# A minibinder against a Burkholderiales muramidase

The starting design was a 69-residue minibinder directed at a muramidase from Burkholderiales, whose sequence here may represent a single domain. All structures and effects on binding were computed, and none has been tested experimentally.

Target sequence: MQKAITNDKTAAGNERAFLAVIRHAEGTSAADGYSIRFGGARFSGFADHPRIATQFTDGAGRRLWTSAAGAYQFMAVSPIPGGGSTKVNTWDRIKAKLRLPDFSPASQDAAALELIREAGALADVRAGRFAEAITKVKGIWASMPGAGYAQPEKSLATLASVFKRSGGVMA

Starting binder sequence: LLEEIFKYYIKRIKDPKAKEYAKSFAKSFIEAFKNNPDLEKGPDSPLVQGFTDAMKLFAEGRYYPEGEQ

Predicted complex (target, then binder):
């Protein structure tokens, strides 16, 4: 039986398990979850972020746009229907920082791990300090945890269960 | 249900402009759909999920305001 304390295999396994938790919380756990755009529509091809801006409104006549896409709902510079484009965003920055070649599942996973590292949570993830890791990344992925009784499948307890079922080892 | 989701996410929004958008969105959405029977289907209904998804965007900053293009 492997030790419950941190080693290279446990740390790598915890990274994969924590990414699975994020996908569960973001609703992107399906087999095609890496192809999901905001609102549930899919895109095809992983050569790059799809760079599709989706309009929504605040109900007061103000038009808002999101380019969130992929398993971790990354934003990226995107053309706007009618002219112009959005500003650069997280995907554009992390792609350049890590020199990612595409928007494949592997590249999306690497980018998500870099965001976790930037938030100061990667050591917590690797060591199995689950609640601390959640606290540090909840500003990036606000569905962790979800709104209590309104989103019971995203409670902290359920997210911890997903972590363990995904092979994560708690500290 | 929608008001409880709003109360949860509004506390998590730090940016004052994002709070303004979230309040406006919630007010309009709740008024527009207050009698919609899908609200009785619970948190998994498409209507409630759409509200929740928007509140998440405001809390995460994953949107572009119209005037910042």
């Amino acid at each position: 039986m492997q030790k419950a304390i941190t080693n290279d295999k446990t740390a790598a396994g915890n990274e994969r398990a924590f990414l699975a938790v994020i996908r569960h919380a973001e609703g992107t756990s399906a087999a095609d979850g890496y192809s999901i755009r905001f609102g549930g529509a899919r895109f095809s091809g992983f050569a790059d972020h799809p760079r599709i801006a989706t309009q929504f409104t605040d109900g007061a006549g103000r038009r808002l746009w999101t380019s969130a896409a992929g398993a971790y709902q990354f934003m990226a510079v995107s053309p706007i229907p009618g002219g112009g484009s959005t500003k650069v965003n997280t995907w554009d920055r992390i792609k350049a920082k890590l020199r990612l070649p595409d928007f494949s599942p592997a590249s999306q996973d690497a980018a998500a791990l870099e965001l976790i590292r930037e938030a100061g949570a990667l050591a917590d993830v690797r060591a199995g300090r689950f609640a601390e890791a959640i606290t540090k990344v909840k500003g990036i992925w606000a569905s962790m945890p979800g709104a209590g009784y309104a989103q019971p499948e995203k409670s902290l307890a359920t997210l911890a269960s997903v972590f363990k079922r995904s092979g994560g080892v708690m500290a | 249900l929608l008001e409880e989701i709003f109360k949860y996410y509004i506390k998590r929004i730090k940016d004052p402009k994002a709070k303004e958008y979230a309040k406006s969105f919630a007010k309009s959405f709740i008024e527009a759909f207050k009698n919609n029977p899908d609200l009785e289907k619970g948190p998994d209904s498409p209507l409630v999920q759409g509200f929740t998804d928007a509140m998440k965007l405001f809390a995460e900053g994953r949107y572009y305001p119209e005037g910042e293009q």

Binder helix 1 lay along the target from K138 to Q151, while helix 2 faced the target loop around D58. Helix 4 rested against target F38 and F56 and came close to the acidic target residue E26. The binder's C-terminal loop then ran beside a target strand, making backbone hydrogen bonds with target R63, W65 and T66. Each design below was made from, and compared with, the best one so far, called the baseline.

## The C-terminal loop and helix 2

Y64R, in the C-terminal loop, had a strongly negative predicted effect. The tyrosine had lain against target W65, M75, T86 and K87 and hydrogen-bonded to target N89. A flexible, charged arginine was probably a poor substitute for a ring beside a lysine, although the mutant could not be placed reliably enough to show this.

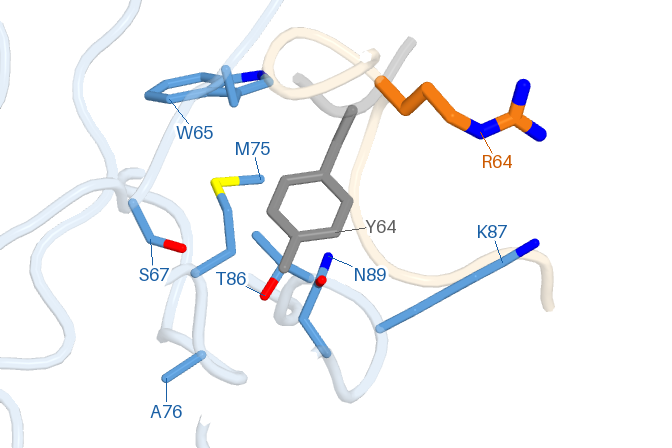
Y64R overlaid on the earlier pose near target W65, M75 and K87, with the old side chain in gray, the new one in orange and target residues in blue. In every panel, a dashed line is a polar contact in that particular model; only those that persist from model to model count as bonds in the text.

For S28N in helix 2, the predicted effect was positive, and this design became the baseline. Serine had touched target G59 and hydrogen-bonded to its backbone. Asparagine instead bonded to target D58 and lay against D58 and A60, suggesting that the longer polar side chain reached more of this loop.

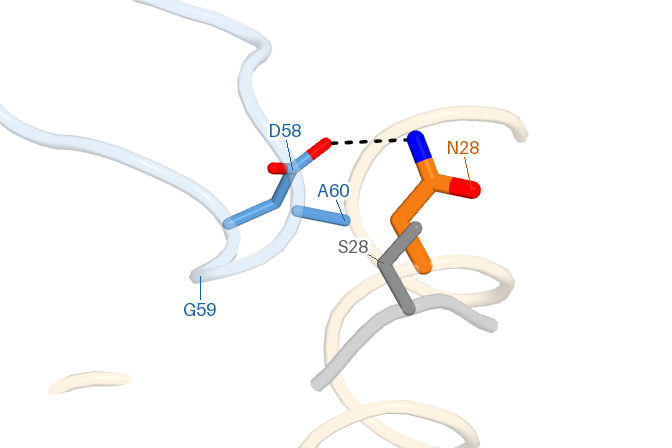
S28N beside target D58, G59 and A60.

P65V, in the C-terminal loop, also had a positive predicted effect and was kept. Proline had only grazed target L64, whereas valine settled against it, a hydrophobic pairing that may explain the gain. Nearby, binder E66 gained a hydrogen bond to target W65. Binder Y64 picked up target I80 but lost its packing against W65 and M75 and its bond to N89.

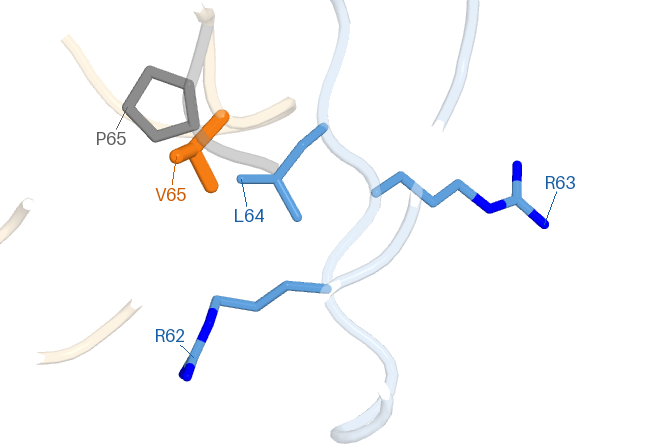
P65V with target R62, R63 and L64.

## Helix 1 and the target's strands

Y8K and E66D together gave a negative predicted effect. In helix 1, Y8 had hydrogen-bonded to the backbone of target P145 and G146 and covered G146 and A147. Lysine hardly reached this surface, and binder L1 and I5 lost contact with target A150. Aspartate kept the backbone pairing with target R63 and formed a salt bridge to it, so the contacts pointed toward Y8K without isolating it.

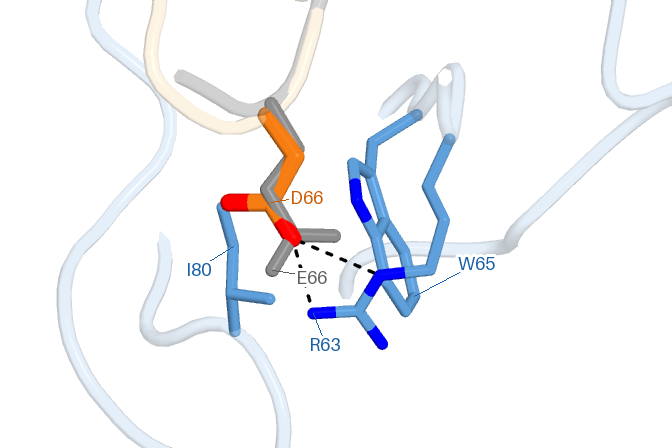
E66D near target R63, W65 and I80.

The predicted effect of R12V with F58M was negative. Binder R12 had reached from helix 1 to hydrogen-bond with the backbone of target K138, A142 and P145, while the short valine made no lasting contact. In helix 4, methionine retained the phenylalanine's contact with target F56 but not with L64. Either loss could have mattered.

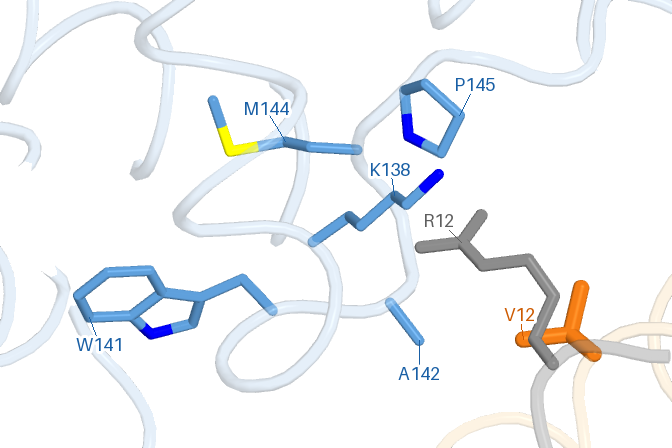
R12V facing target K138, A142 and P145.

Y8A, made alone, had a negative predicted effect. Alanine touched target Y149 but replaced none of the tyrosine's contacts with target P145 to A147. Binder L1 and I5 again left target A150, and binder Y9 lost its hydrogen bond to target Q151. As both replacements of Y8 came with losses along helix 1, the tyrosine probably helped seat the helix.

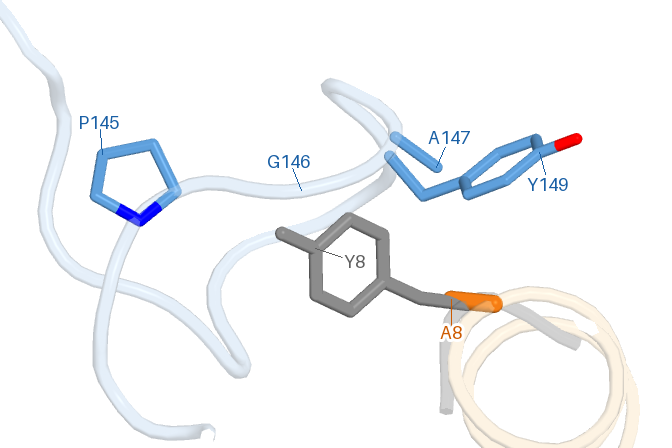
Y8A with target P145, G146, A147 and Y149.

When V65T was combined with E66R, the predicted effect was strongly negative, and the binder's position became uncertain. Threonine put a hydroxyl where valine had met the hydrophobic target L64, and arginine put a positive charge beside target R63. Both were plausible ways to disturb the loop's pairing with the strand, but their shares could not be separated.

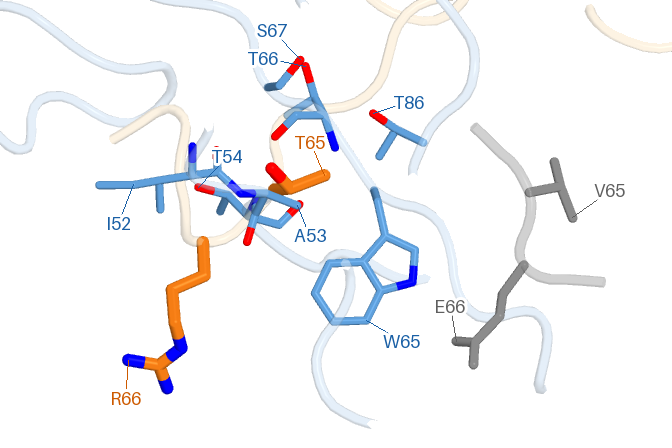
V65T and E66R overlaid on the earlier pose near target T54, W65 and T66.

## Helix 2 and binder positions 62 and 63

F25R with R62L produced a strongly negative predicted effect and left no dependable model of the complex. In helix 2, F25 had rested on target D58. Binder R62, just past helix 4, had formed a salt bridge with target E26, bonded to the backbone of target Q73 and I140, and lain against target M75. Leucine cannot make those polar side-chain contacts, though F25R may also have been responsible.

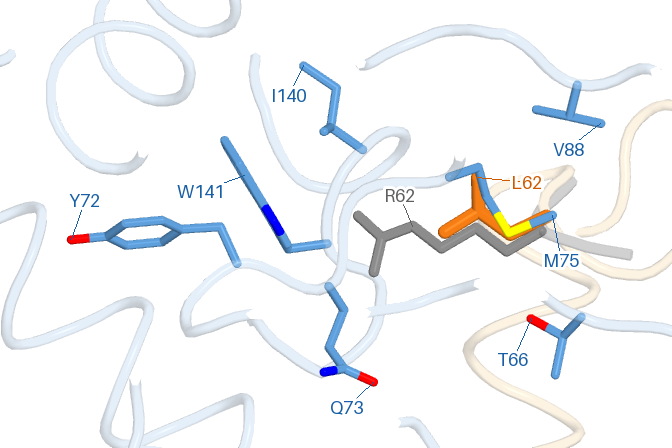
R62L overlaid on the earlier pose among target Q73, M75, I140 and W141.

Y63W had a negative predicted effect. Both rings contacted target F56, so the larger one found no new partner. Meanwhile, binder S24 and N28 each lost an interaction with target D58, and binder E66 stopped lying against target R63. The extra bulk may have shifted neighboring parts of the interface.

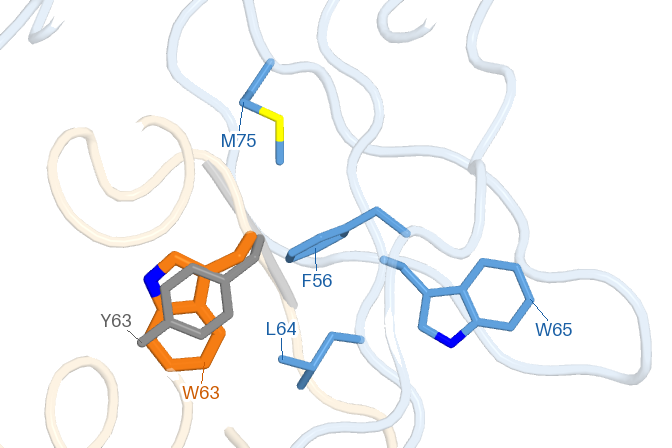
Y63W near target F56, L64, W65 and M75.

For S24N with R62A, the predicted effect was roughly neutral, and the baseline stayed. Asparagine, like serine, hydrogen-bonded to target D58. Alanine kept the backbone bond to target T66 and the contact with M75 but lost the links to E26, Q73 and I140, while binder E60 gained contact with target I140. The arginine's polar contacts thus appeared dispensable here, unless S24N offset their loss.

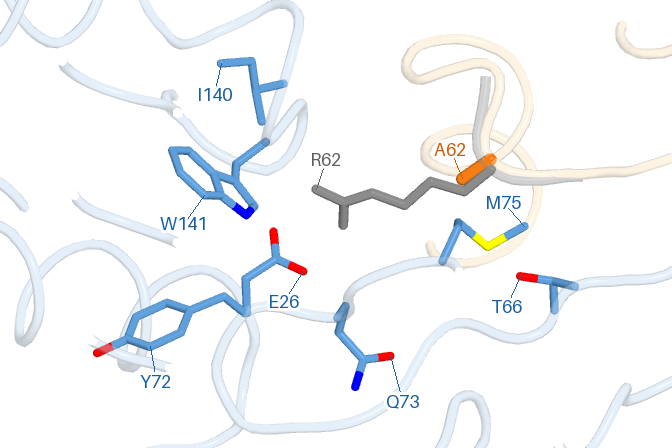
R62A with target E26, T66, Q73, M75 and I140.

## Helix 1 and the target surface around A150

The pair Y9L and E66F had a strongly negative predicted effect, with no trustworthy placement of the binder. Y9 had touched target A142 and hydrogen-bonded to Q151, a bond that a leucine side chain cannot supply. Phenylalanine removed the acidic group near target R63 and W65. Either mutation could account for the result.

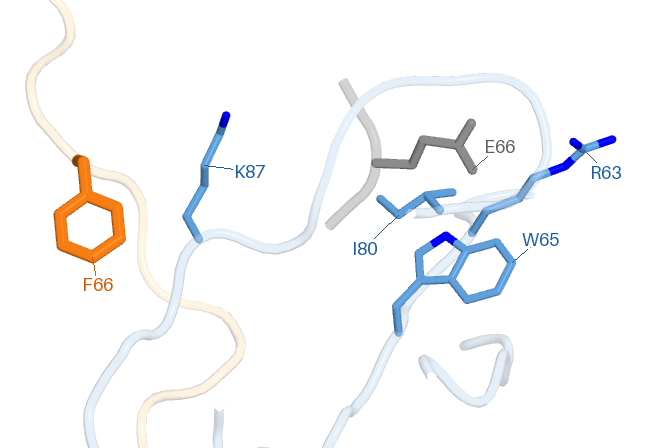
E66F overlaid on the earlier pose beside target R63, W65, I80 and K87.

With Y9K alone, the predicted effect was negative. Lysine lost target A142 and Q151 and merely brushed A147 and G148. Binder Y8 also lost its bond to target P145, and binder L1 and I5 came off target A150. The two tyrosines seemed to position helix 1 together.

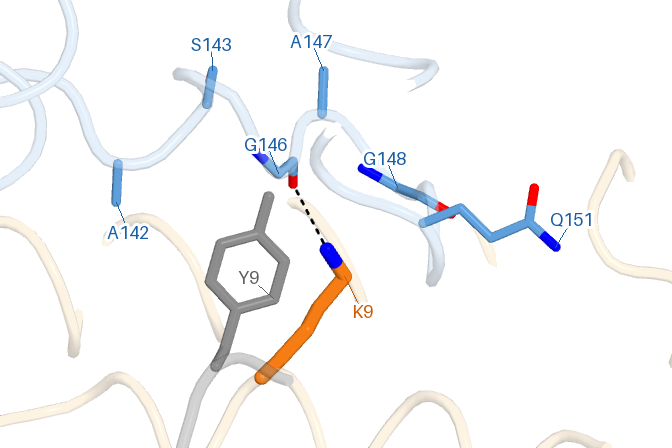
Y9K near target A142, A147, G148 and Q151.

E4K, a charge reversal in helix 1, gave a positive predicted effect and entered the baseline. Lysine lay against target Y149 as glutamate had, so the local contacts did not explain the gain. Elsewhere, binder L1, F25 and A54 gained contact with target Y149, T57 and F56, respectively, while binder Y21 and S24 lost contacts.

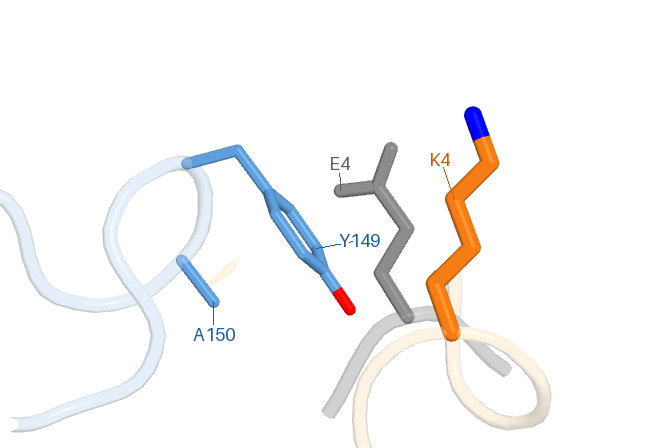
E4K beside target Y149 and A150.

## Helix 2, helix 4 and the binder's loops

The predicted effect of F25N was negative. Phenylalanine had lain against target T57, while asparagine bonded to that residue's backbone and touched D58. Helix 2 gained other hydrogen bonds, but binder V65 lost contact with target R62. The added polar contacts apparently did not make up for the large nonpolar ring.

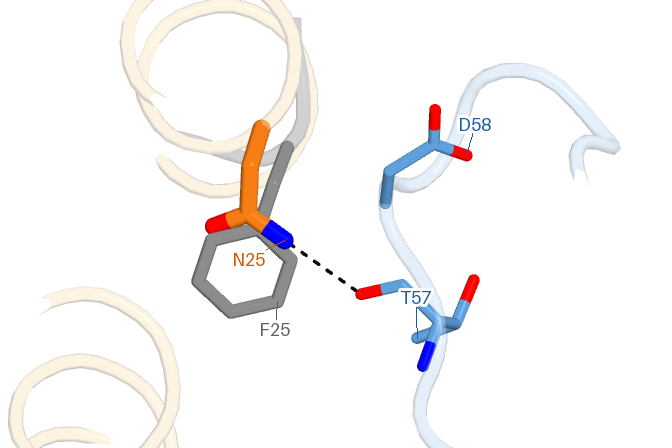
F25N with target T57 and D58.

R62Q on its own had a strongly negative predicted effect. Glutamine retained the contacts with target T66 and M75 but lost the salt bridge to E26 and the bonds to Q73 and I140. Alanine had lost the same interactions without an evident penalty when paired with S24N, so these losses alone did not explain the size of the effect.

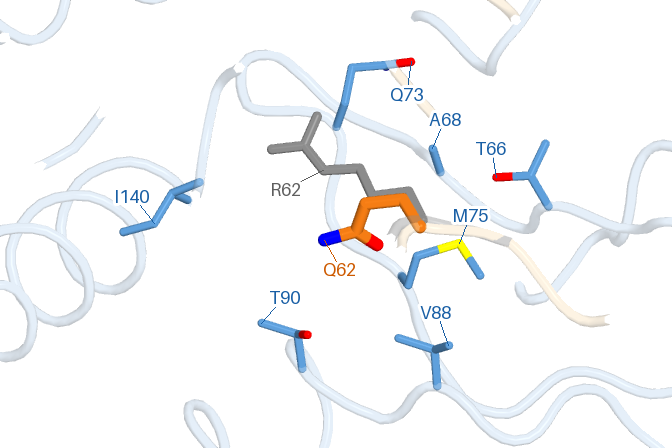
R62Q among target T66, Q73, M75 and I140.

P43T, in a binder loop, left predicted binding essentially unchanged and was not kept. Proline had rested on target A150, while threonine only skimmed Q151. The proline's contact probably contributed little.

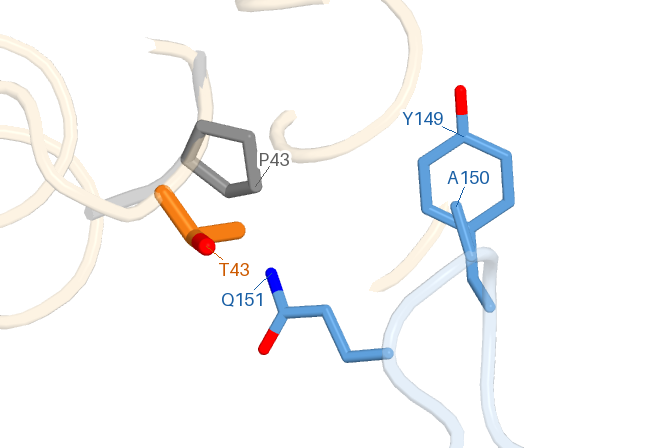
P43T near target Y149, A150 and Q151.

For L1M with E60S, the predicted effect was positive, and both mutations were carried forward. At the N-terminus, methionine touched target Y149 as leucine had. In helix 4, E60 had contacted target W141 and A142 but held its negative charge close to target E26, whereas serine made only faint contact. Relief of that repulsion may have outweighed the lost contacts, although neither mutation was tried alone.

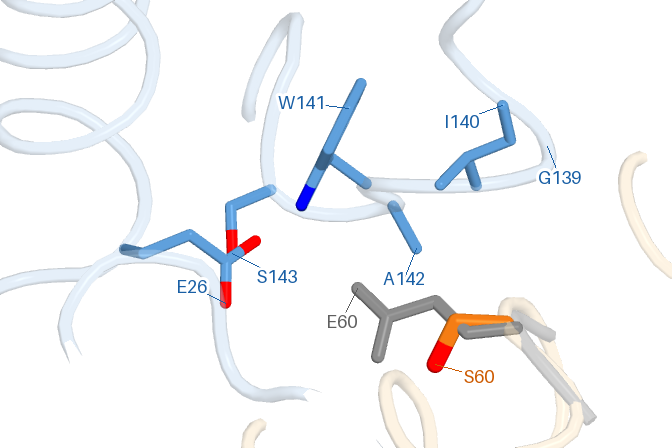
E60S with target E26, I140, W141 and A142.

R62Y had a strongly negative predicted effect, and the binder could no longer be positioned with confidence. In the baseline, arginine still paired with target E26 and bonded to the backbone of target I140. A rigid, uncharged ring may have fitted this site poorly, a problem that the small alanine would have avoided.

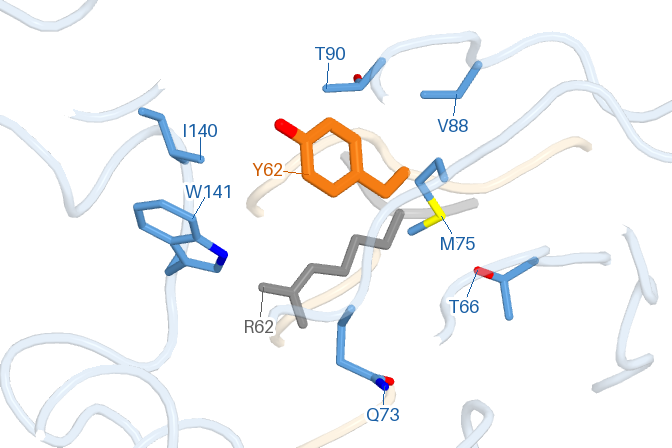
R62Y overlaid on the earlier pose among target T66, M75, I140 and W141.

## The whole interface

The best design carried L1M, E4K, S28N, E60S and P65V. Their combined predicted effect relative to the start was strongly positive, and the interface was modeled with confidence.

Final binder sequence: MLEKIFKYYIKRIKDPKAKEYAKSFAKNFIEAFKNNPDLEKGPDSPLVQGFTDAMKLFASGRYYVEGEQ

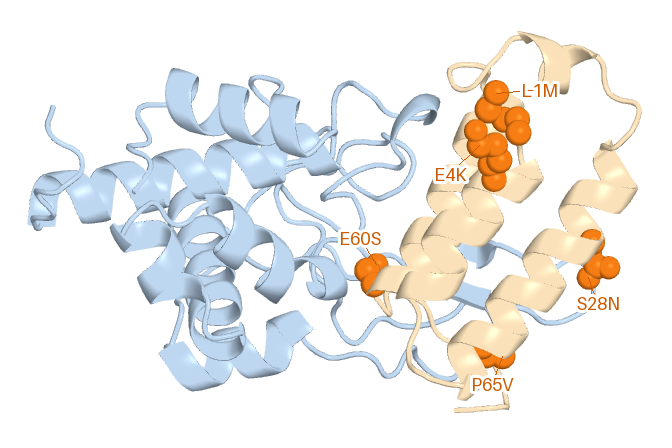
The final complex, with the target in pale blue, the binder in pale orange and the side chains that differ from the start as orange spheres.

The predictions favored tyrosines at binder positions 8 and 9, and probably arginine at 12, to hydrogen-bond with the target from K138 to Q151, largely through its backbone. Lysine was preferred to glutamate at position 4. Facing the target's D58 loop, helix 2 did best with an aromatic ring at 25 and asparagine at 28. Along the target strand, the favored binder residues were tyrosines at 63 and 64, hydrophobic valine at 65 and, less certainly, an acid at 66 beside target R63.

Near target E26, the predictions supported keeping arginine at binder position 62 and, tentatively, a small neutral residue at 60. They argued against glutamine or tyrosine at 62, although alanine was tolerated alongside S24N. They also disfavored enlarging binder Y63 or trading the rings at 8, 9, 25 and 64 for the smaller or positively charged side chains tried.